# Fitting a minibinder to a charged, helical site on a TFIIS central domain

This site posed a problem of mixed chemistry: acidic and basic side chains lay interspersed with nonpolar ones across several helices, and any charge that a binder covered would have to give up some of its water. The target was a TFIIS central domain-containing protein from unclassified Candidatus Nanohaloarchaea, and the starting design was a helical minibinder of 74 residues. All structures and binding outcomes here were computed, and none was measured at the bench.

Target sequence: MEDDELEKLREEKRKEIEENQESQEEQQKEMEKQVWGKAKQYMTSDAKDRLSNIKAADKRKALRVAQQIARMGETGRISKIDSSQMKNILRSIENEKQESQSDIKFRR

Starting binder: SISPEIRKLIEEEMEEDLPYYEELGLSDEQIIKGVPGVVENLRRKGYKVPDDPEALRDIAEKVLEKRKAEKAAQ

This is the structural model for those sequences.
Amino acid sequence: MEDDELEKLREEKRKEIEENQESQEEQQKEMEKQVWGKAKQYMTSDAKDRLSNIKAADKRKALRVAQQIARMGETGRISKIDSSQMKNILRSIENEKQESQSDIKFRR
Amino acid sequence: SISPEIRKLIEEEMEEDLPYYEELGLSDEQIIKGVPGVVENLRRKGYKVPDDPEALRDIAEKVLEKRKAEKAAQ
Repeated sequence: MEDDELEKLREEKRKEIEENQESQEEQQKEMEKQVWGKAKQYMTSDAKDRLSNIKAADKRKALRVAQQIARMGETGRISKIDSSQMKNILRSIENEKQESQSDIKFRR
Repeated sequence: SISPEIRKLIEEEMEEDLPYYEELGLSDEQIIKGVPGVVENLRRKGYKVPDDPEALRDIAEKVLEKRKAEKAAQ
């Protein structure tokens, strides 16, 4: 009856949403793997342990740190980050994310 | 439960991480969520850490309470 067709439509919609979410999750995980792998090339063993612990506590912030380390290493600004230098990077990320210049143009 | 040796290792690792967590502005609950990462690192190094979430949380809470008491005394 009509209820069967409505239920089928709801199921198709739910399935489509789930498939889209799975695709986005896969892309995110692949990007994270690449970022982690690059960052580790420029880190001492102790620094990696610190970042791994931070990742368990706050994955998003840990990923930002890893991205910064990877960028610094690939641009030749650093060769190896120890745990002391990682603290400076953490501080820099928290301070520089307060970009007062970010209110440039919103609606125009 | 968790042996005194393993407990000490977890406490030392957390204490080493606290300045970094503070730079990132993490809450106590976020820091407690990080303890499984410490455990995984210890297990990778060959330590036998039991799967005891209540004991792990107790260790983490006591480290955090000690830190708060130290800051209040400053």

## Around the target's Asp58, Arg50 and Asn53

The first mutant combined two swaps, Gln30Lys and Lys62Arg. Gln30, on binder helix 2, had hydrogen-bonded to the target's Asp58, while Lys62, on helix 3, had no lasting contact. If I had to sum up the prediction in a word, it'd be "better", and this mutant became the current lead. Lys30 rested against Asp58 and formed a salt bridge, Arg62 stayed out of the interface, and binder Val38 stopped packing against target Asn53. The new charge pair was a plausible cause, but neither swap was tested alone.

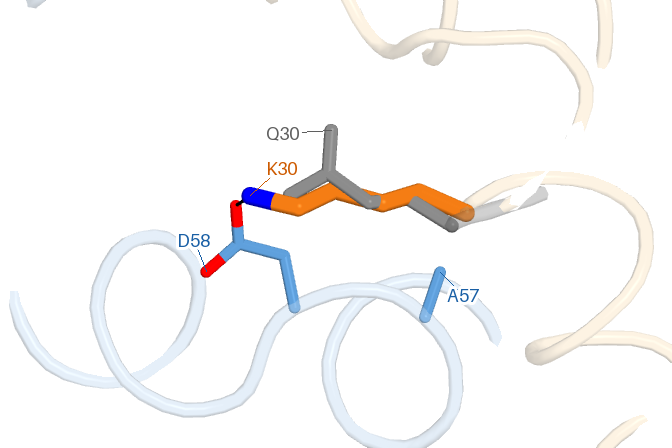
Gln30Lys beside target Ala57 and Asp58, with the old side chain in gray, the new one in orange and target residues in blue. These views use one predicted model apiece and draw its polar contacts as dashes; the discussion ignores those that don't recur across predictions.

Glu13Trp, on binder helix 1, replaced a salt-bridge partner of the target's Arg50. Computationally, this mutant bound comparably to the current lead, so Glu13 stayed. The tryptophan lay against target Asp49, and binder Glu23 picked up contact with target Lys87. The added packing may have offset the missing charge pair.

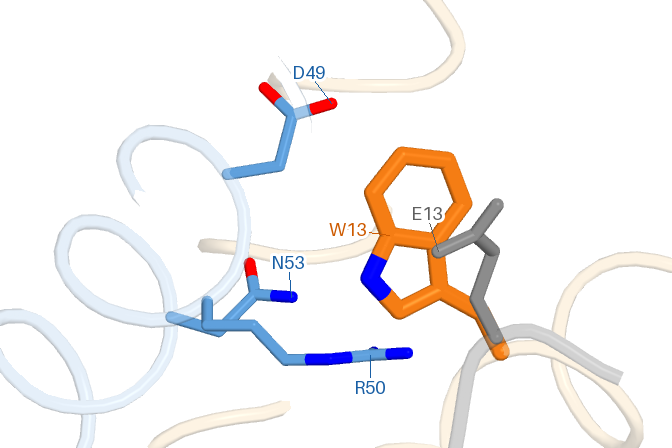
Glu13Trp with target Asp49, Arg50 and Asn53.

Lys30Arg changed the basic group paired with the target's Asp58. The mutant's affinity was estimated to be close to that of the current lead, which kept its lysine. Arginine only grazed target Ala57 and Asp58, suggesting that a nearby positive charge might serve as well as a defined salt bridge.

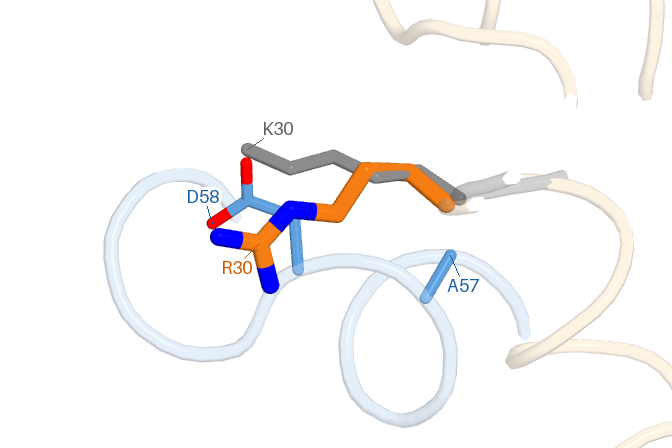
Lys30Arg near target Ala57 and Asp58.

Asn41Asp, on helix 2, put an acid in place of an amide that had hydrogen-bonded to the target's Asn53. In the modelled complex, this was a strongly affinity-reducing change, and it was dropped. No binding mode could be assigned with confidence. Aspartate's side chain cannot donate a hydrogen bond and might have been repelled by target Asp49, but both explanations were inferences.

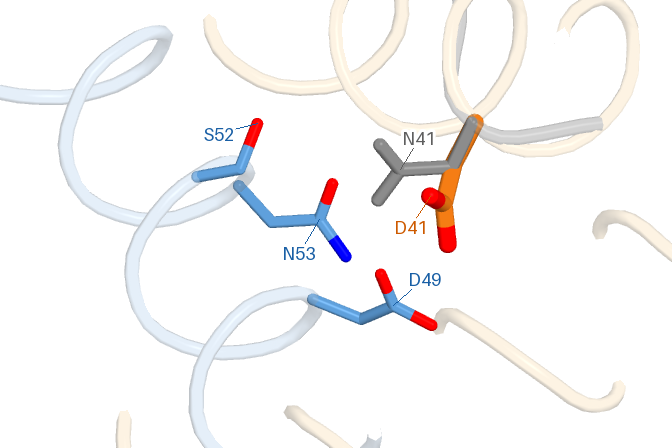
Asn41Asp laid onto the earlier design's pose, with target Asp49, Ser52 and Asn53.

## The Ile54 and Leu90 patch of the target, and its rim

Tyr20Gln removed a helix 1 ring that had touched target Arg50, Ser83, Met86, Lys87 and Leu90, along with a hydrogen bond to the Ser83 backbone. The mutant's predicted binding paralleled that of the current lead, and it was not adopted. Glutamine reached only Arg50 and Leu90, while binder Glu16 and Asn41 gained packing against target Arg50 and Asp49, respectively. The tyrosine may have contributed less than its broad footprint implied.

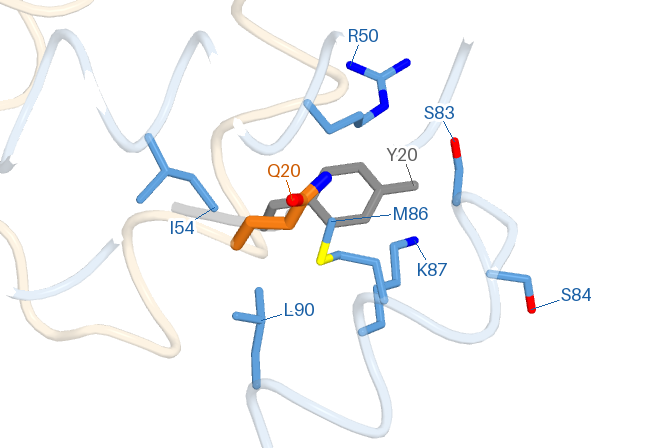
Tyr20Gln among target residues including Arg50, Ser83, Met86, Lys87 and Leu90.

Leu24Phe enlarged a helix 1 residue that had nestled against target Ile54, Lys61 and Leu90, with its backbone hydrogen-bonded to Lys61. The computed binding outlook was likely negative, and leucine stayed. Phenylalanine kept all those contacts and added target Val65, so the contacts alone did not explain the decline. Perhaps the flat ring fitted the space less comfortably.

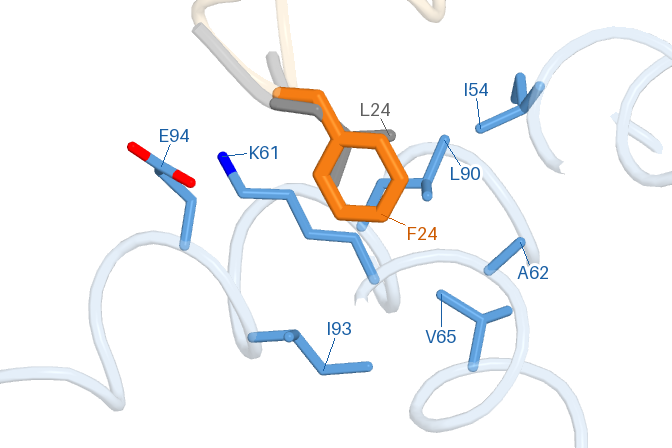
Leu24Phe with target residues including Ile54, Lys61, Val65 and Leu90.

Leu24Tyr put a phenol in place of that same leucine, between target Ile54, Lys61 and Leu90. Summed up briefly, the prediction was "much worse", and the swap was discarded. The binder could not be placed reliably on the target. A hydroxyl that was costly to bury may have compounded an awkward ring shape.

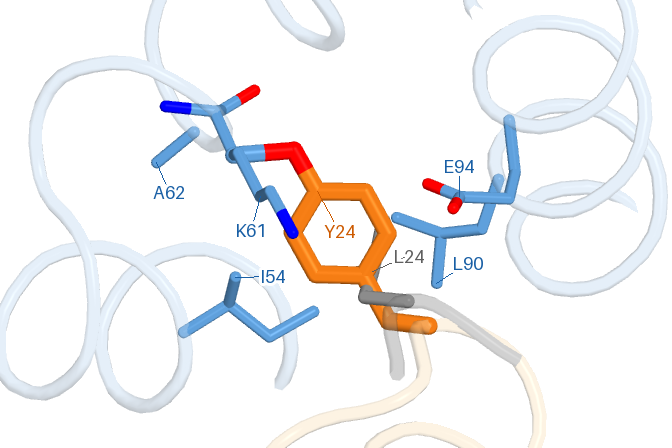
Leu24Tyr with target Ile54, Lys61, Ala62, Leu90 and Glu94.

Lys30Trp exchanged the salt-bridge partner of target Asp58 for a large aromatic group. Computationally, this mutant bound very unfavorably compared with the current lead, so Lys30 remained. Its position on the target was uncertain. Since glutamine, lysine and arginine had all been accommodated, this spot probably suited a flexible polar side chain more than a rigid, bulky one.

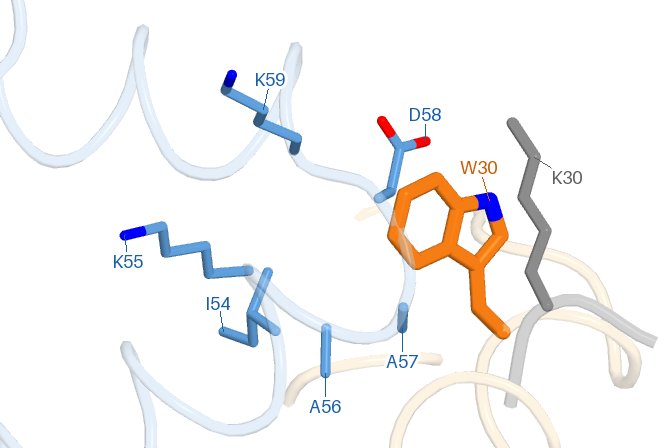
Lys30Trp laid onto the earlier design's pose, alongside target residues Ile54 through Lys59.

Tyr20Leu offered a smaller, purely nonpolar replacement for the tyrosine that spanned target Arg50, Met86, Lys87 and Leu90 and bonded to Ser83. Its affinity was estimated to be far higher than that of the current lead, and it took over as the lead. Leucine gave up Ser83, kept the other partners and reached target Ile54. Binder Asn41 also gained a hydrogen bond to target Ser52. The likely advantage was a snug hydrophobic fit across Ile54, Met86 and Leu90, which neither tyrosine nor glutamine had fully covered.

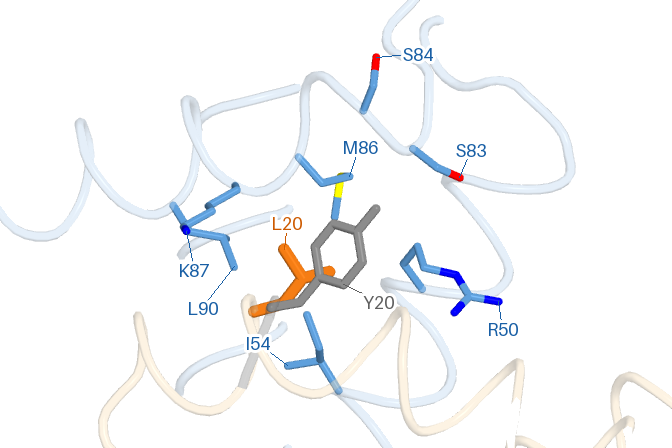
Tyr20Leu among target residues including Arg50, Ile54, Met86, Lys87 and Leu90.

Leu24Thr put a shorter, more polar residue where leucine had met target Ile54, Lys61 and Leu90. For the modelled complex, the change sharply reduced affinity and was not retained. Threonine held on to Lys61 and Leu90 but missed Ile54, and binder Leu20 lost touch with target Met86. Together with the aromatic swaps, this suggested a space closely matched to leucine.

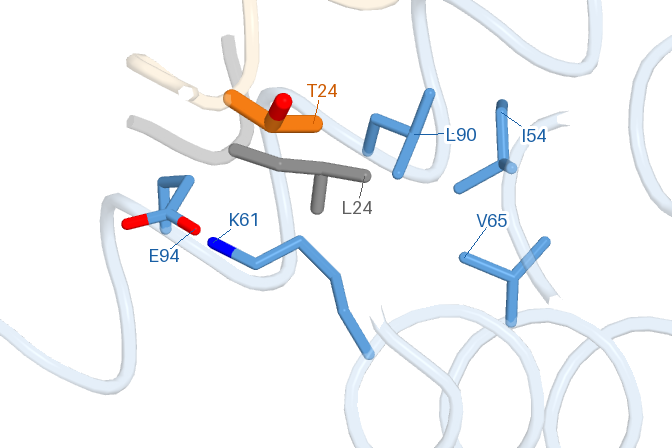
Leu24Thr with target Ile54, Lys61, Val65, Leu90 and Glu94.

Leu20Ile moved the branch point of the side chain touching target Arg50, Ile54, Met86, Lys87 and Leu90. In predicted binding, the mutant underperformed the current lead by a wide margin, so Leu20 stayed. Isoleucine kept the nonpolar partners but lost Arg50 and Lys87. The hydrogen bonds from the binder's Glu13 backbone to target Arg50 and from Asn41 to target Ser52 also disappeared. Hydrophobicity alone was apparently insufficient: branching closer to the backbone may have shifted how the helix sat.

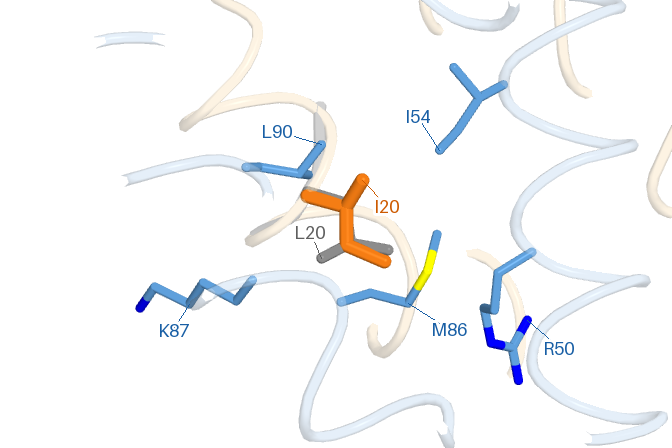
Leu20Ile with target Arg50, Ile54, Met86, Lys87 and Leu90.

## The target's Arg50 and Asn53, and the binder's periphery

Glu16Ser and Asp17Asn came together on helix 1. Both acids had formed salt bridges with target Arg50, and Asp17 had also touched and hydrogen-bonded to target Asn53. The computed outlook was likely neutral, and neither swap was kept. Ser16 scarcely reached Arg50 and binder Glu13 lost its backbone bond to it, but Asn17 hydrogen-bonded to both Arg50 and Asn53. Neutral hydrogen bonding may have covered for the lost charges.

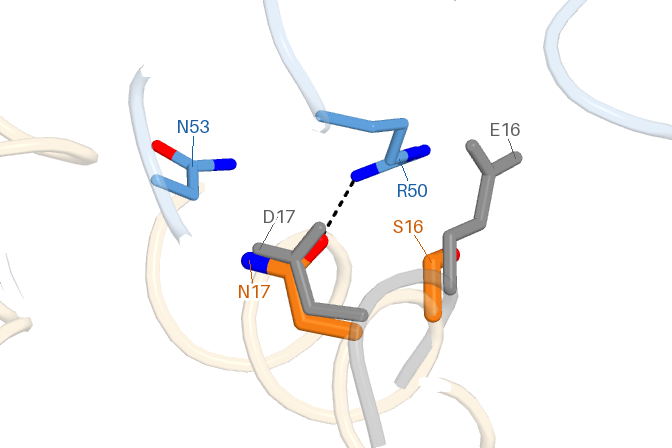
Glu16Ser and Asp17Asn beside target Arg50 and Asn53.

Pro36Asn replaced a helix 2 proline that had no persistent target contact. In a word, the prediction was "better", and this mutant became the current lead. Asn36 merely brushed target Ala56, but binder Tyr21 gained a hydrogen bond to the target's Asn53 backbone and contact with its Ala57. The benefit was probably indirect, with the removal of proline letting the helices settle differently.

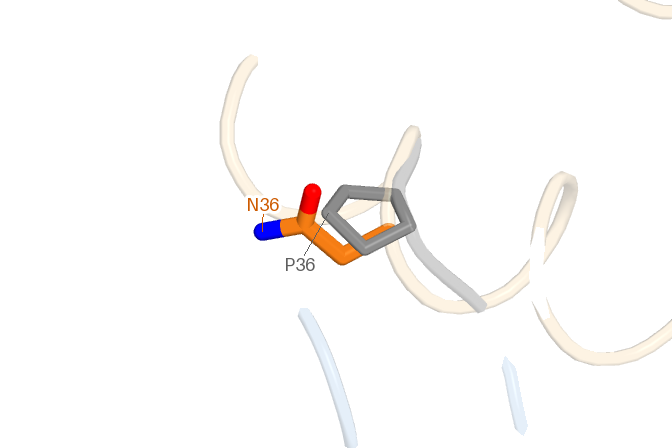
Pro36Asn, with no target residue near enough to be drawn.

Val38Ser, also on helix 2, changed a residue that had bonded to target Asn53 through its backbone. Computationally, the mutant bound about as well as the current lead, and valine stayed. Serine kept that bond and added another to Asn53, and binder Glu16 gained packing against target Arg50. Binder Glu13 bonded to Asn53 too, but lost its backbone bond to Arg50 and approached the like-charged target Asp49. These effects may have cancelled.

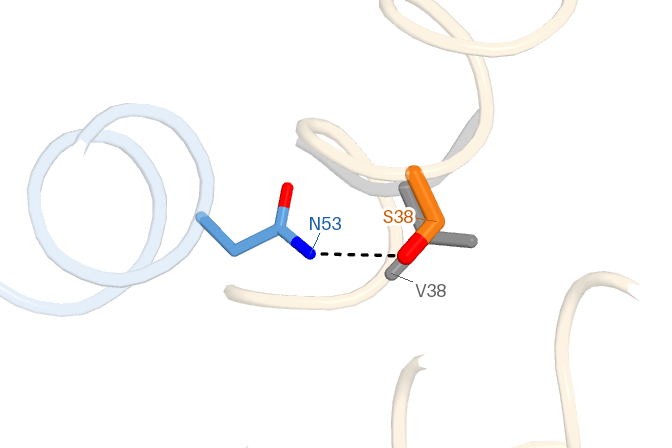
Val38Ser next to target Asn53.

Glu16Ile replaced an acid that by now made only glancing contact with target Arg50. Estimated affinity was close to that of the current lead, so Glu16 remained. Isoleucine leaned against Arg50, while binder Glu13 lost its backbone bond to that residue. As the earlier serine had suggested, position 16 did not appear to need a charge.

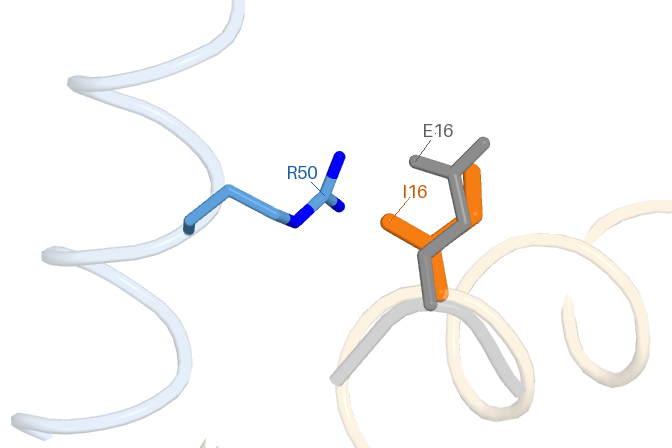
Glu16Ile next to target Arg50.

Asp58Asn altered the binder's own Asp58, a helix 3 residue with no stable target contact. In the modelled complex, this was an affinity-neutral change, and it was not carried forward. Asparagine also stayed clear of the target, which probably explained the result.

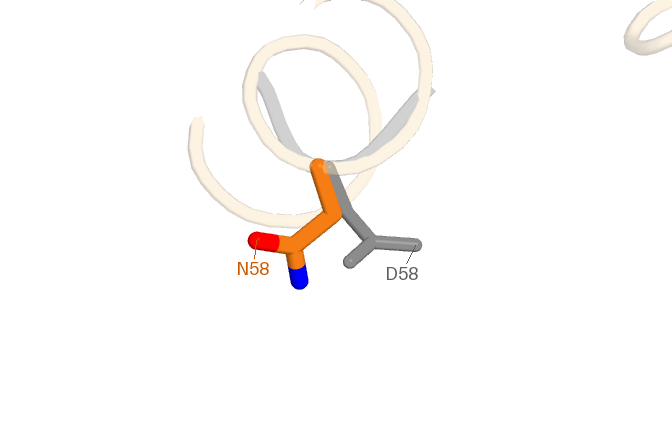
Binder Asp58Asn, with no target residue near enough to be drawn.

## The interface as a whole

The best design overall carried Tyr20Leu, Gln30Lys, Pro36Asn and Lys62Arg, and it was predicted to bind far better than the starting design, in a confidently modelled pose.

Final binder: SISPEIRKLIEEEMEEDLPLYEELGLSDEKIIKGVNGVVENLRRKGYKVPDDPEALRDIAERVLEKRKAEKAAQ

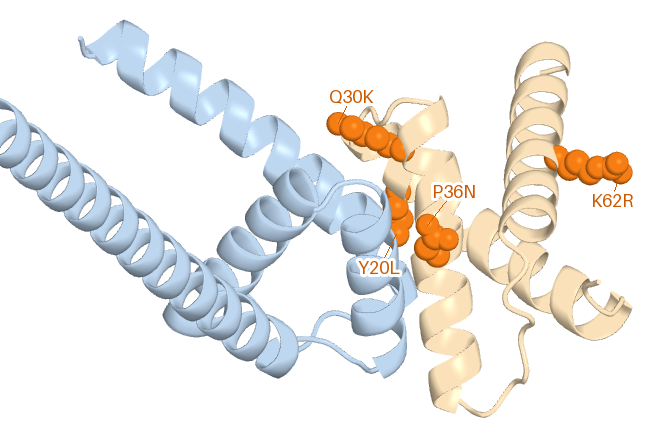
The final complex, with the target in pale blue, the binder in pale orange and side chains that differ from the start as orange spheres.

The predictions favored leucines at binder positions 20 and 24, together covering the target's Ile54, Met86 and Leu90. Around them, they favored a flexible basic residue at 30, facing target Asp58, and a neutral amide at 41, bonding to target Ser52 and Asn53. Asparagine was preferred over proline at 36, possibly because it helped binder Tyr21 engage the target.

Further salt bridges ran from binder Glu13 and Asp17 to target Arg50, from Glu23 to target Arg91, and from Lys45 to target Asp49. The acids near Arg50 tolerated the replacements tried, while Glu23 and Lys45 were never varied. The predictions argued against isoleucine at 20, aromatic rings or threonine at 24, tryptophan at 30 and aspartate at 41.